# Mutating a minibinder against pyridoxamine 5'-phosphate oxidase

The surface this binder covered on pyridoxamine 5'-phosphate oxidase was a stretch of exposed strands, bordered by aromatic and charged side chains and a basic loop. The binder, 94 residues long, reached it with helix 1, the loop after that helix, and helix 4. Nobody measured binding here, so every structure and outcome below is a computed prediction.

Target sequence: MDSSEFQRALDASEELRITVTGRKTGREHSTPVWFVREGKAILLLPVSGSKNQWYKNVLKSNRIKISSGKLSLELSARPITDPKKVATVADKFRKKHGAADVKKYYSVFNAAVELTLP

Starting binder sequence: SYPPTREDIRAARRFLTLRFNKFNASDEEPTEEEKEEIRKIMKEVKRFLERALRDPNVPEEVKEKIRKNIEKIEKNPEKVEYVEVHEVVKLLSQ

In silico complex, binder last:
């Protein structure tokens, strides 16, 4: 699949679907998440920080499938725990989705995830 | 009651994406308290979907997907796949 086609689909969307491998059972779990794209980077920000279930699953198994519509890719996830880098990701989420909504829904800013498009 | 407004649909999308996320993608069995919370939430999701069925502007193919999700909630609200419900609500956003 052409990553340019996937990039265009992401730019038209507020959220994407991620599929992660459960850290205890090995079963797949899917959920919609907000994201920010910058070039080949896709940034994810768990709503409850490092305690968030999908984030914990990613720490165990870093292969993650992302989907938008009928398009999907498997990527390697890179956790971000440096406080300054996490704060920068949160600022990008505020810019894309609005500071009011980020304040309303996000409780902890101590972890993020970076995916890289091929 | 009346069909969902655009604001109702946006709120449902945000809820399914952000607020309900703690129940999605968990690899742990929910507690009995969490199961009760899931059942209450899915009752509200079903009510939203029933309102959407009454909208004559919703295409029949989307209404069929809504009906299937309502049936799944009625059968076992604790086993409903949230990504599937989210996708149906996303179609209503168009």
């Amino acid at each position: 699949m052409d990553s340019s086609e996937f990039q265009r689909a992401l730019d038209a969307s507020e959220e994407l679907r991620i599929t992660v491998t459960g850290r205890k059972t090995g079963r797949e779990h899917s959920t919609p998440v907000w994201f920010v794209r910058e070039g080949k980077a896709i940034l994810l920000l768990p709503v409850s920080g490092s305690k968030n279930q999908w984030y914990k699953n990613v720490l165990k198994s870093n292969r993650i499938k992302i989907s938008s519509g009928k398009l999907s890719l498997e990527l390697s996830a890179r956790p971000i725990t440096d406080p300054k880098k996490v704060a920068t990701v949160a600022d990008k989420f505020r810019k894309k989705h609005g500071a009011a909504d980020v304040k309303k829904y996000y409780s902890v800013f101590n972890a993020a995830v970076e995916l890289t498009l091929p | 009651s009346y069909p969902p407004t655009r604001e109702d649909i946006r709120a449902a999308r945000r809820f399914l994406t952000l607020r309900f996320n703690k129940f999605n993608a968990s690899d742990e069995e929910p507690t009995e308290e969490e199961k009760e919370e899931i059942r209450k939430i899915m009752k509200e999701v079903k009510r939203f979907l029933e309102r959407a069925l009454r909208d004559p502007n919703v295409p029949e193919e989307v209404k069929e997907k809504i009906r299937k999700n309502i049936e799944k909630i009625e059968k076992n609200p604790e086993k409903v796949e949230y990504v599937e419900v989210h996708e149906v609500v996303k179609l209503l956003s168009q």

Each mutant was made from the best design so far, the incumbent, and compared with it. Residues belong to the binder unless marked as the target's.

## 1. F20G

Predicted affinity went up with F20G, and this mutant became the incumbent. Neither phenylalanine nor glycine at this helix 1 position held a steady contact with the target, although S26 gained a backbone hydrogen bond to target H29. Removing the ring may have let the nearby loop settle differently.

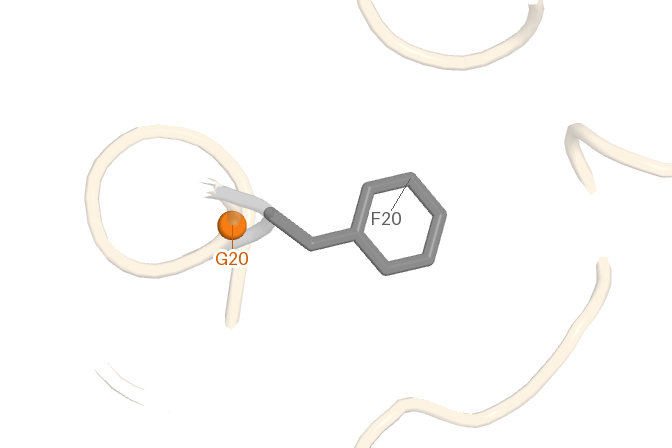
F20G, with the old side chain in gray and the new residue in orange; target residues, blue in the close-ups, were too distant to draw here. Dashes in these pictures mark polar contacts in a single prediction; the description keeps to bonds found in a majority of the models.

## 2. H86I

For H86I, modelled binding improved on the incumbent, and the mutation was kept. In helix 4, histidine had rested against target E15 and P32 and hydrogen-bonded to the glutamate. Isoleucine gave up the bond but preserved the packing. Meanwhile, K90 formed a salt bridge with target E15, Y82 reached target P32, and T17 met target W34. A nonpolar side chain here plausibly helped its neighbours seat themselves.

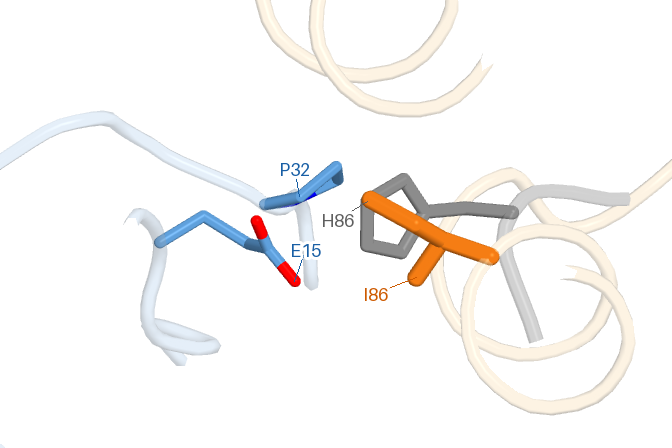
H86I beside target E15 and P32.

## 3. L16M

The binder with L16M was predicted to be comparable to the incumbent, which stayed in place. Leucine and methionine both merely grazed target P32 from helix 1, so this conservative swap probably had little to act on. T17 lost its contact with target W34 at no evident cost.

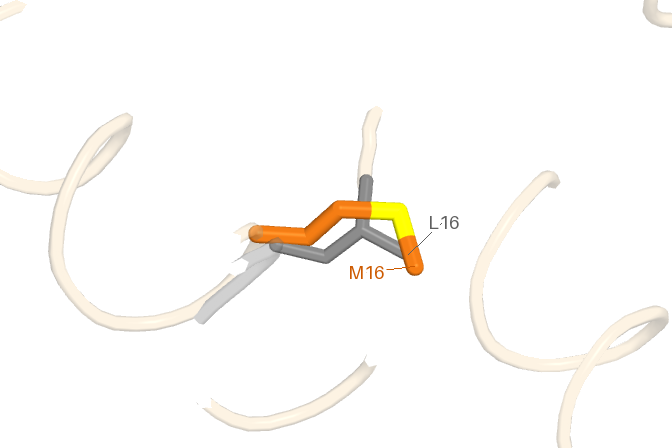
L16M, with no target residue near enough to draw.

## 4. R13N

With R13N made, the binder was expected to bind worse. The arginine in helix 1 had formed a salt bridge with target E15, which asparagine hardly reached. Being shorter and neutral, it presumably could not replace that attraction.

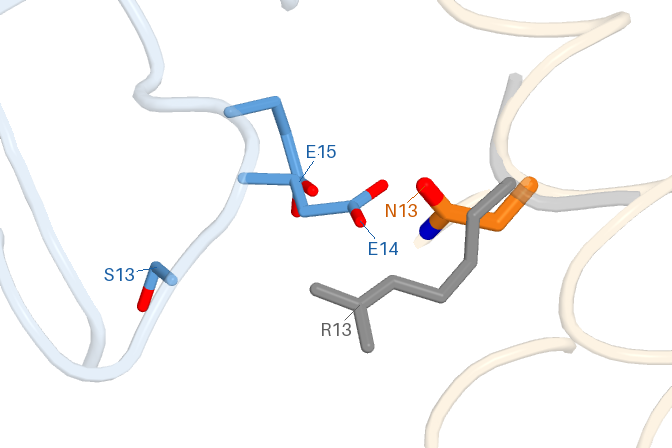
R13N with target S13, E14 and E15.

## 5. D27L

The prediction placed D27L far below the incumbent. From the binder's loop, aspartate had nestled into the target's basic loop, hydrogen-bonding to the backbone of target R23, K24 and T25 and to the side chains of target T25 and H29. Leucine's side chain could accept none of those bonds and lay against target Q53 instead. A25 also lost its hold on target W54 and N57, suggesting that the carboxylate had anchored the surrounding loop.

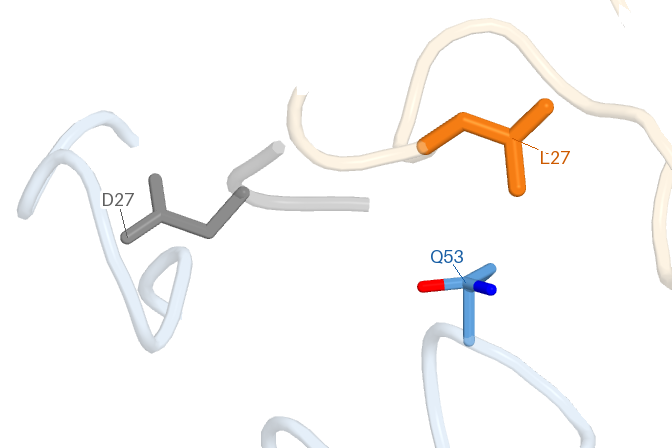
D27L with target Q53, the old binder overlaid on the new pose.

## 6. N21W

N21W probably left the binder binding less tightly, according to the model. Near the end of helix 1, asparagine had touched target V47 and hydrogen-bonded to target N52 and W54. Tryptophan leaned on target P46, V47 and N52 but made none of those bonds. The added nonpolar surface apparently did not repay the loss of a well-placed amide.

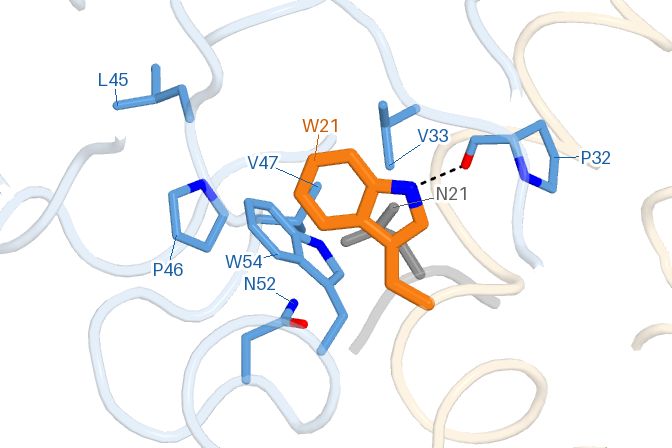
N21W among target residues including P46, V47, N52 and W54.

## 7. T17W

Predicted affinity fell sharply with T17W. Threonine in helix 1 had sat against target P32, V33 and W34. Tryptophan retained those partners, bonded to the backbone of target P32, and extended to target V47, Y105 and Y106. However, L18 came away from target W34 and Y106, and R13 lost its salt bridge to target E15. The large ring seems to have won its contacts by displacing its neighbours.

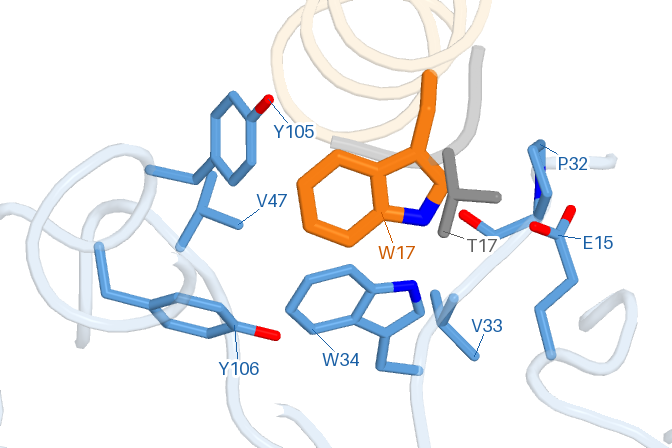
T17W with target E15, P32, V33, W34, V47, Y105 and Y106.

## 8. K90E

For K90E, computed binding deteriorated greatly relative to the incumbent. The lysine in helix 4 had paired with target E15, and glutamate put a negative charge beside that same acid. Repulsion is the likely explanation. Y82 also left target P32, and a new salt bridge between E87 and target R17 did not make up the difference.

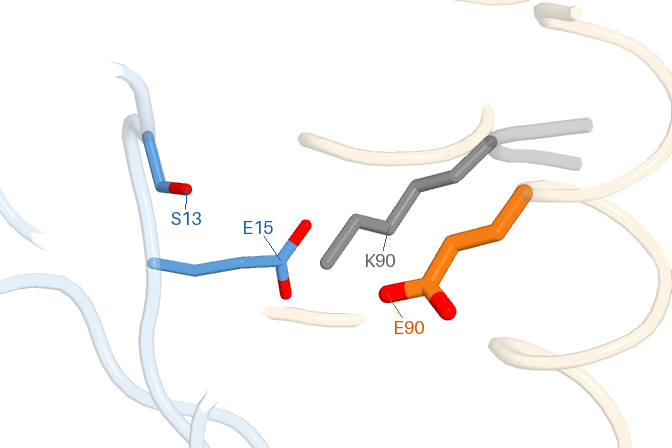
K90E near target S13 and E15.

## 9. R14Y

The binder with R14Y was a much weaker predicted hit than the incumbent. Arginine in helix 1 had done double duty, lying against target W34 while pairing with target D101. Tyrosine still touched both, contacted target Y105 and hydrogen-bonded to target E14, but it could not form the salt bridge. R13 also switched from target E15 to target E14. The missing charge and the rearrangement may both have contributed.

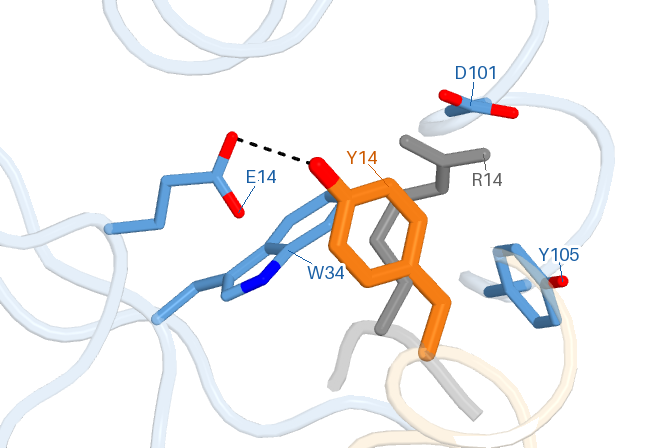
R14Y with target E14, W34, D101 and Y105.

## 10. V83E

Once V83E was made, the binder was predicted to bind far worse. Valine in helix 4 had fitted against target R17, S30 and T31. Glutamate gained a salt bridge to target R17 and touched target P32, but left target S30 and T31. Nearby, Y82 parted from target P32 and I86 from target E15. Compact packing appeared to be worth more here than a charge pair.

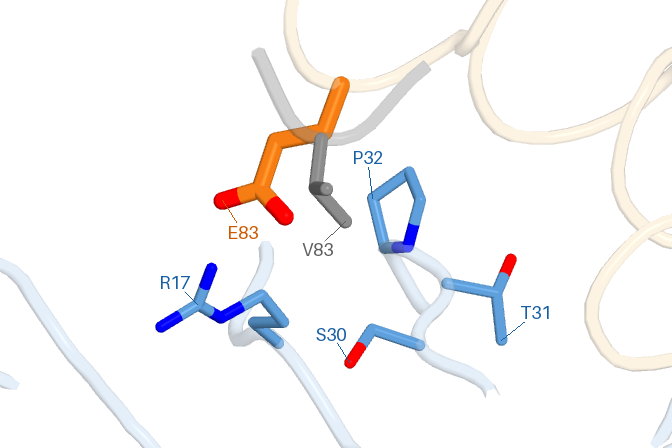
V83E with target R17, S30, T31 and P32.

## 11. Y82W

Modelling against the target put Y82W below the incumbent. Tyrosine in helix 4 had rested on target P32, whereas tryptophan found no stable partner. T17 also lost target V33 and W34, and N21 lost a hydrogen bond to target N52. Although T17 gained a bond to target E15, the larger ring seemingly unsettled the fit of helix 1.

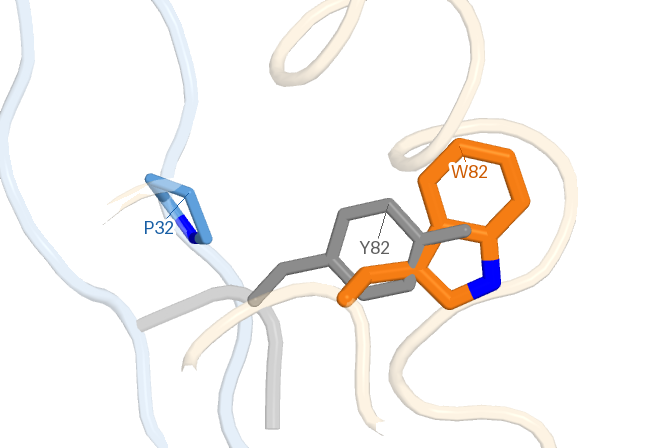
Y82W with target P32.

## 12. E28V

By prediction, E28V probably left binding about as tight, and the incumbent stood. The loop glutamate had formed salt bridges with target R23 and K24, while valine kept only the packing against that lysine. Those bridges may have contributed little, as often happens when water competes for charged groups.

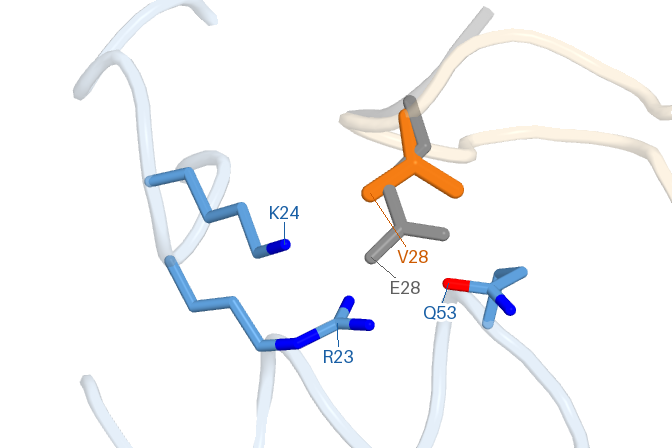
E28V with target R23, K24 and Q53.

## 13. D27Y

Predicted affinity dropped steeply for D27Y. Like leucine, tyrosine ended up against target Q53 and forfeited the aspartate's hydrogen bonds to the target's basic loop. E28 picked up a bond to target T25, but that was no substitute. Both replacements pointed to a site that suits a small, negatively charged acceptor.

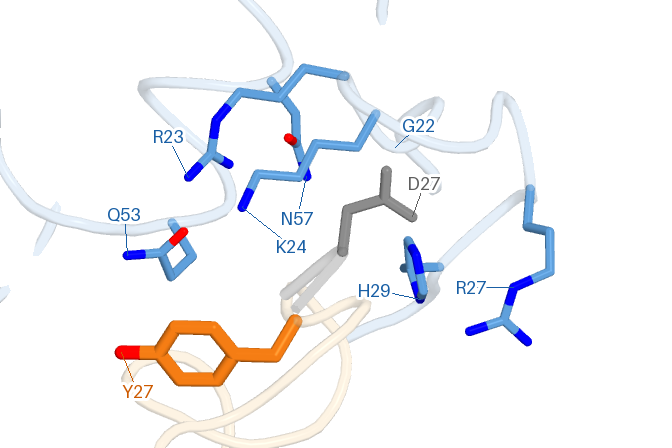
D27Y with target residues including G22, R23, K24, H29 and Q53.

## 14. A25T

With A25T, modelled binding deteriorated relative to the incumbent. The loop alanine had tucked against target H29, T31 and W54, its backbone bonded to target N57. Threonine kept all of this, reached target V20 and bonded to the backbone of target W54. Yet S26 lost its hydrogen bonds to target H29 and Q53, and D27 stopped packing against target H29. The extra bulk probably nudged the loop out of position.

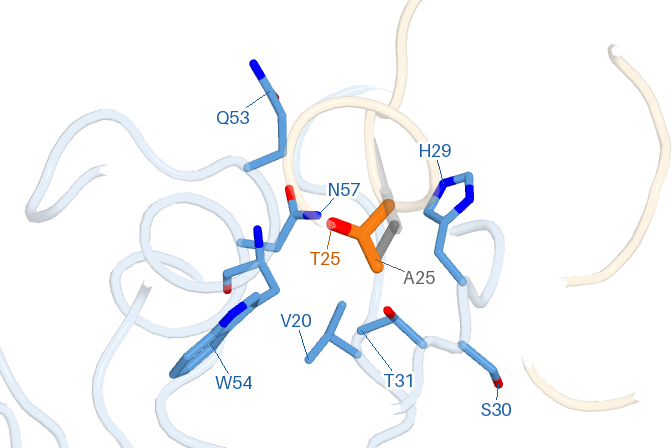
A25T among target V20, H29, S30, T31, Q53, W54 and N57.

## 15. V83D

The V83D binder came out as a weaker predicted hit than the incumbent. Like glutamate, aspartate paired with target R17 and traded target S30 and T31 for target P32. I86 again lost target E15, but Y82 kept its contact this time, which may explain the smaller penalty.

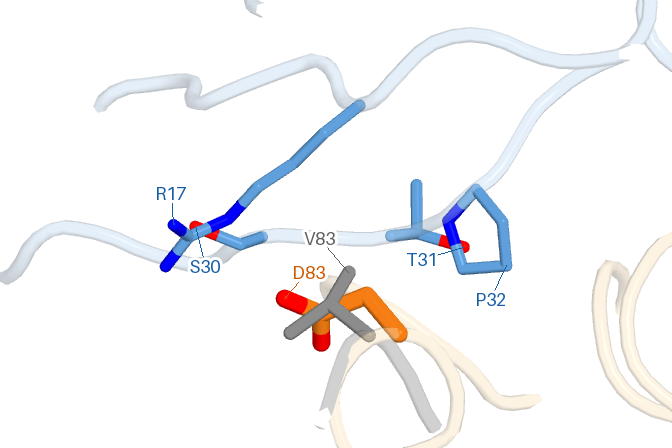
V83D beside target R17, S30, T31 and P32.

## 16. A25N

With A25N in place, the binder was expected to bind much worse. Asparagine preserved alanine's contacts and added target Q53 and a bond to the backbone of target S30. S26 and D27 suffered the same losses as with threonine, again suggesting crowding. The contacts did not explain why asparagine cost more.

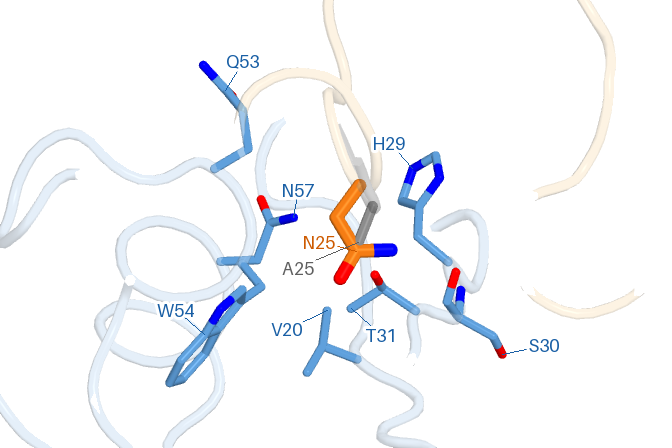
A25N with target residues including H29, S30, T31, Q53 and W54.

## 17. I86M

The computation placed I86M about level with the incumbent, so isoleucine stayed. Methionine covered the same target residues, E15 and P32. Y82 slipped off target P32, while E87 gained a salt bridge to target R17. Either nonpolar side chain seemed adequate at this helix 4 position.

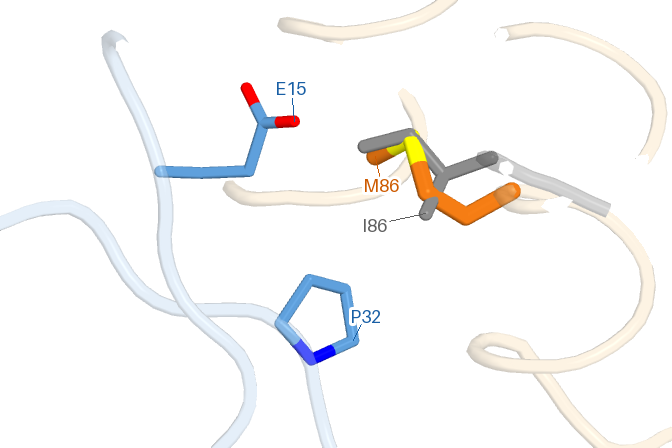
I86M beside target E15 and P32.

## 18. E81W

E81W probably loosened binding, going by the prediction. The glutamate, in the loop before helix 4, had only brushed target S30, and tryptophan made no lasting contact. These contacts did not account for the decline.

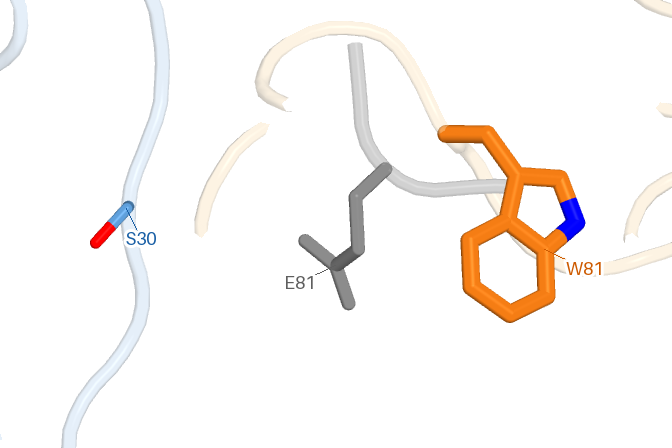
E81W with target S30.

## 19. N24G

Predicted affinity rose with N24G, making this mutant the incumbent. The loop asparagine had packed against and hydrogen-bonded to target T31, while glycine only skimmed target T31, Q53 and W54. A25 lost target W54, and S26 lost its backbone bond to target H29. The gains came in helix 1, where R10 and R14 formed salt bridges with target E14, and R14 bonded to the backbone of target H97. Glycine's backbone freedom may have allowed the helix to sit more favorably.

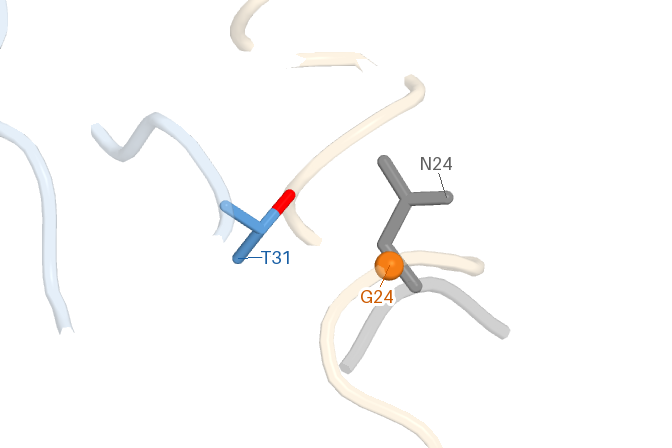
N24G with target T31.

## What this target wants from a binder

The best design carried F20G, N24G and H86I. Its predicted binding was far better than that of the starting design, and its interface was modelled with confidence.

Final binder sequence: SYPPTREDIRAARRFLTLRGNKFGASDEEPTEEEKEEIRKIMKEVKRFLERALRDPNVPEEVKEKIRKNIEKIEKNPEKVEYVEVIEVVKLLSQ

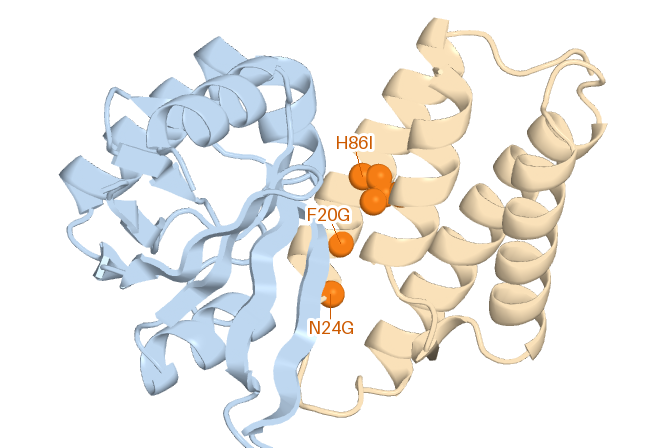
The final complex, with the target in pale blue, the binder in pale orange, and F20G, N24G and H86I marked by orange spheres.

Along helix 1, the predictions favored arginines at 13 and 14 facing the target's acidic E14, E15 and D101. They also favored a compact threonine at 17, leaving L18 room against the target's aromatic residues, and a hydrogen-bonding asparagine at 21. Glycine was preferred to the starting residues at 20 and 24, apparently through indirect effects.

In the loop, the model favored a small alanine at 25 and especially an aspartate at 27, bonded into the backbone of the target's basic loop. On helix 4, it favored tyrosine at 82, valine at 83, a nonpolar side chain at 86, and lysine at 90 opposite target E15. Positions 16 and 28 tolerated the replacements tried.

The predictions argued against acids at 83 or 90, larger residues at 25 or 27, and tryptophan at 17, 21, 81 or 82. Several side chains gained contacts of their own while their neighbours lost theirs and predicted binding fell, so a mutation is best judged by what happens across the whole interface.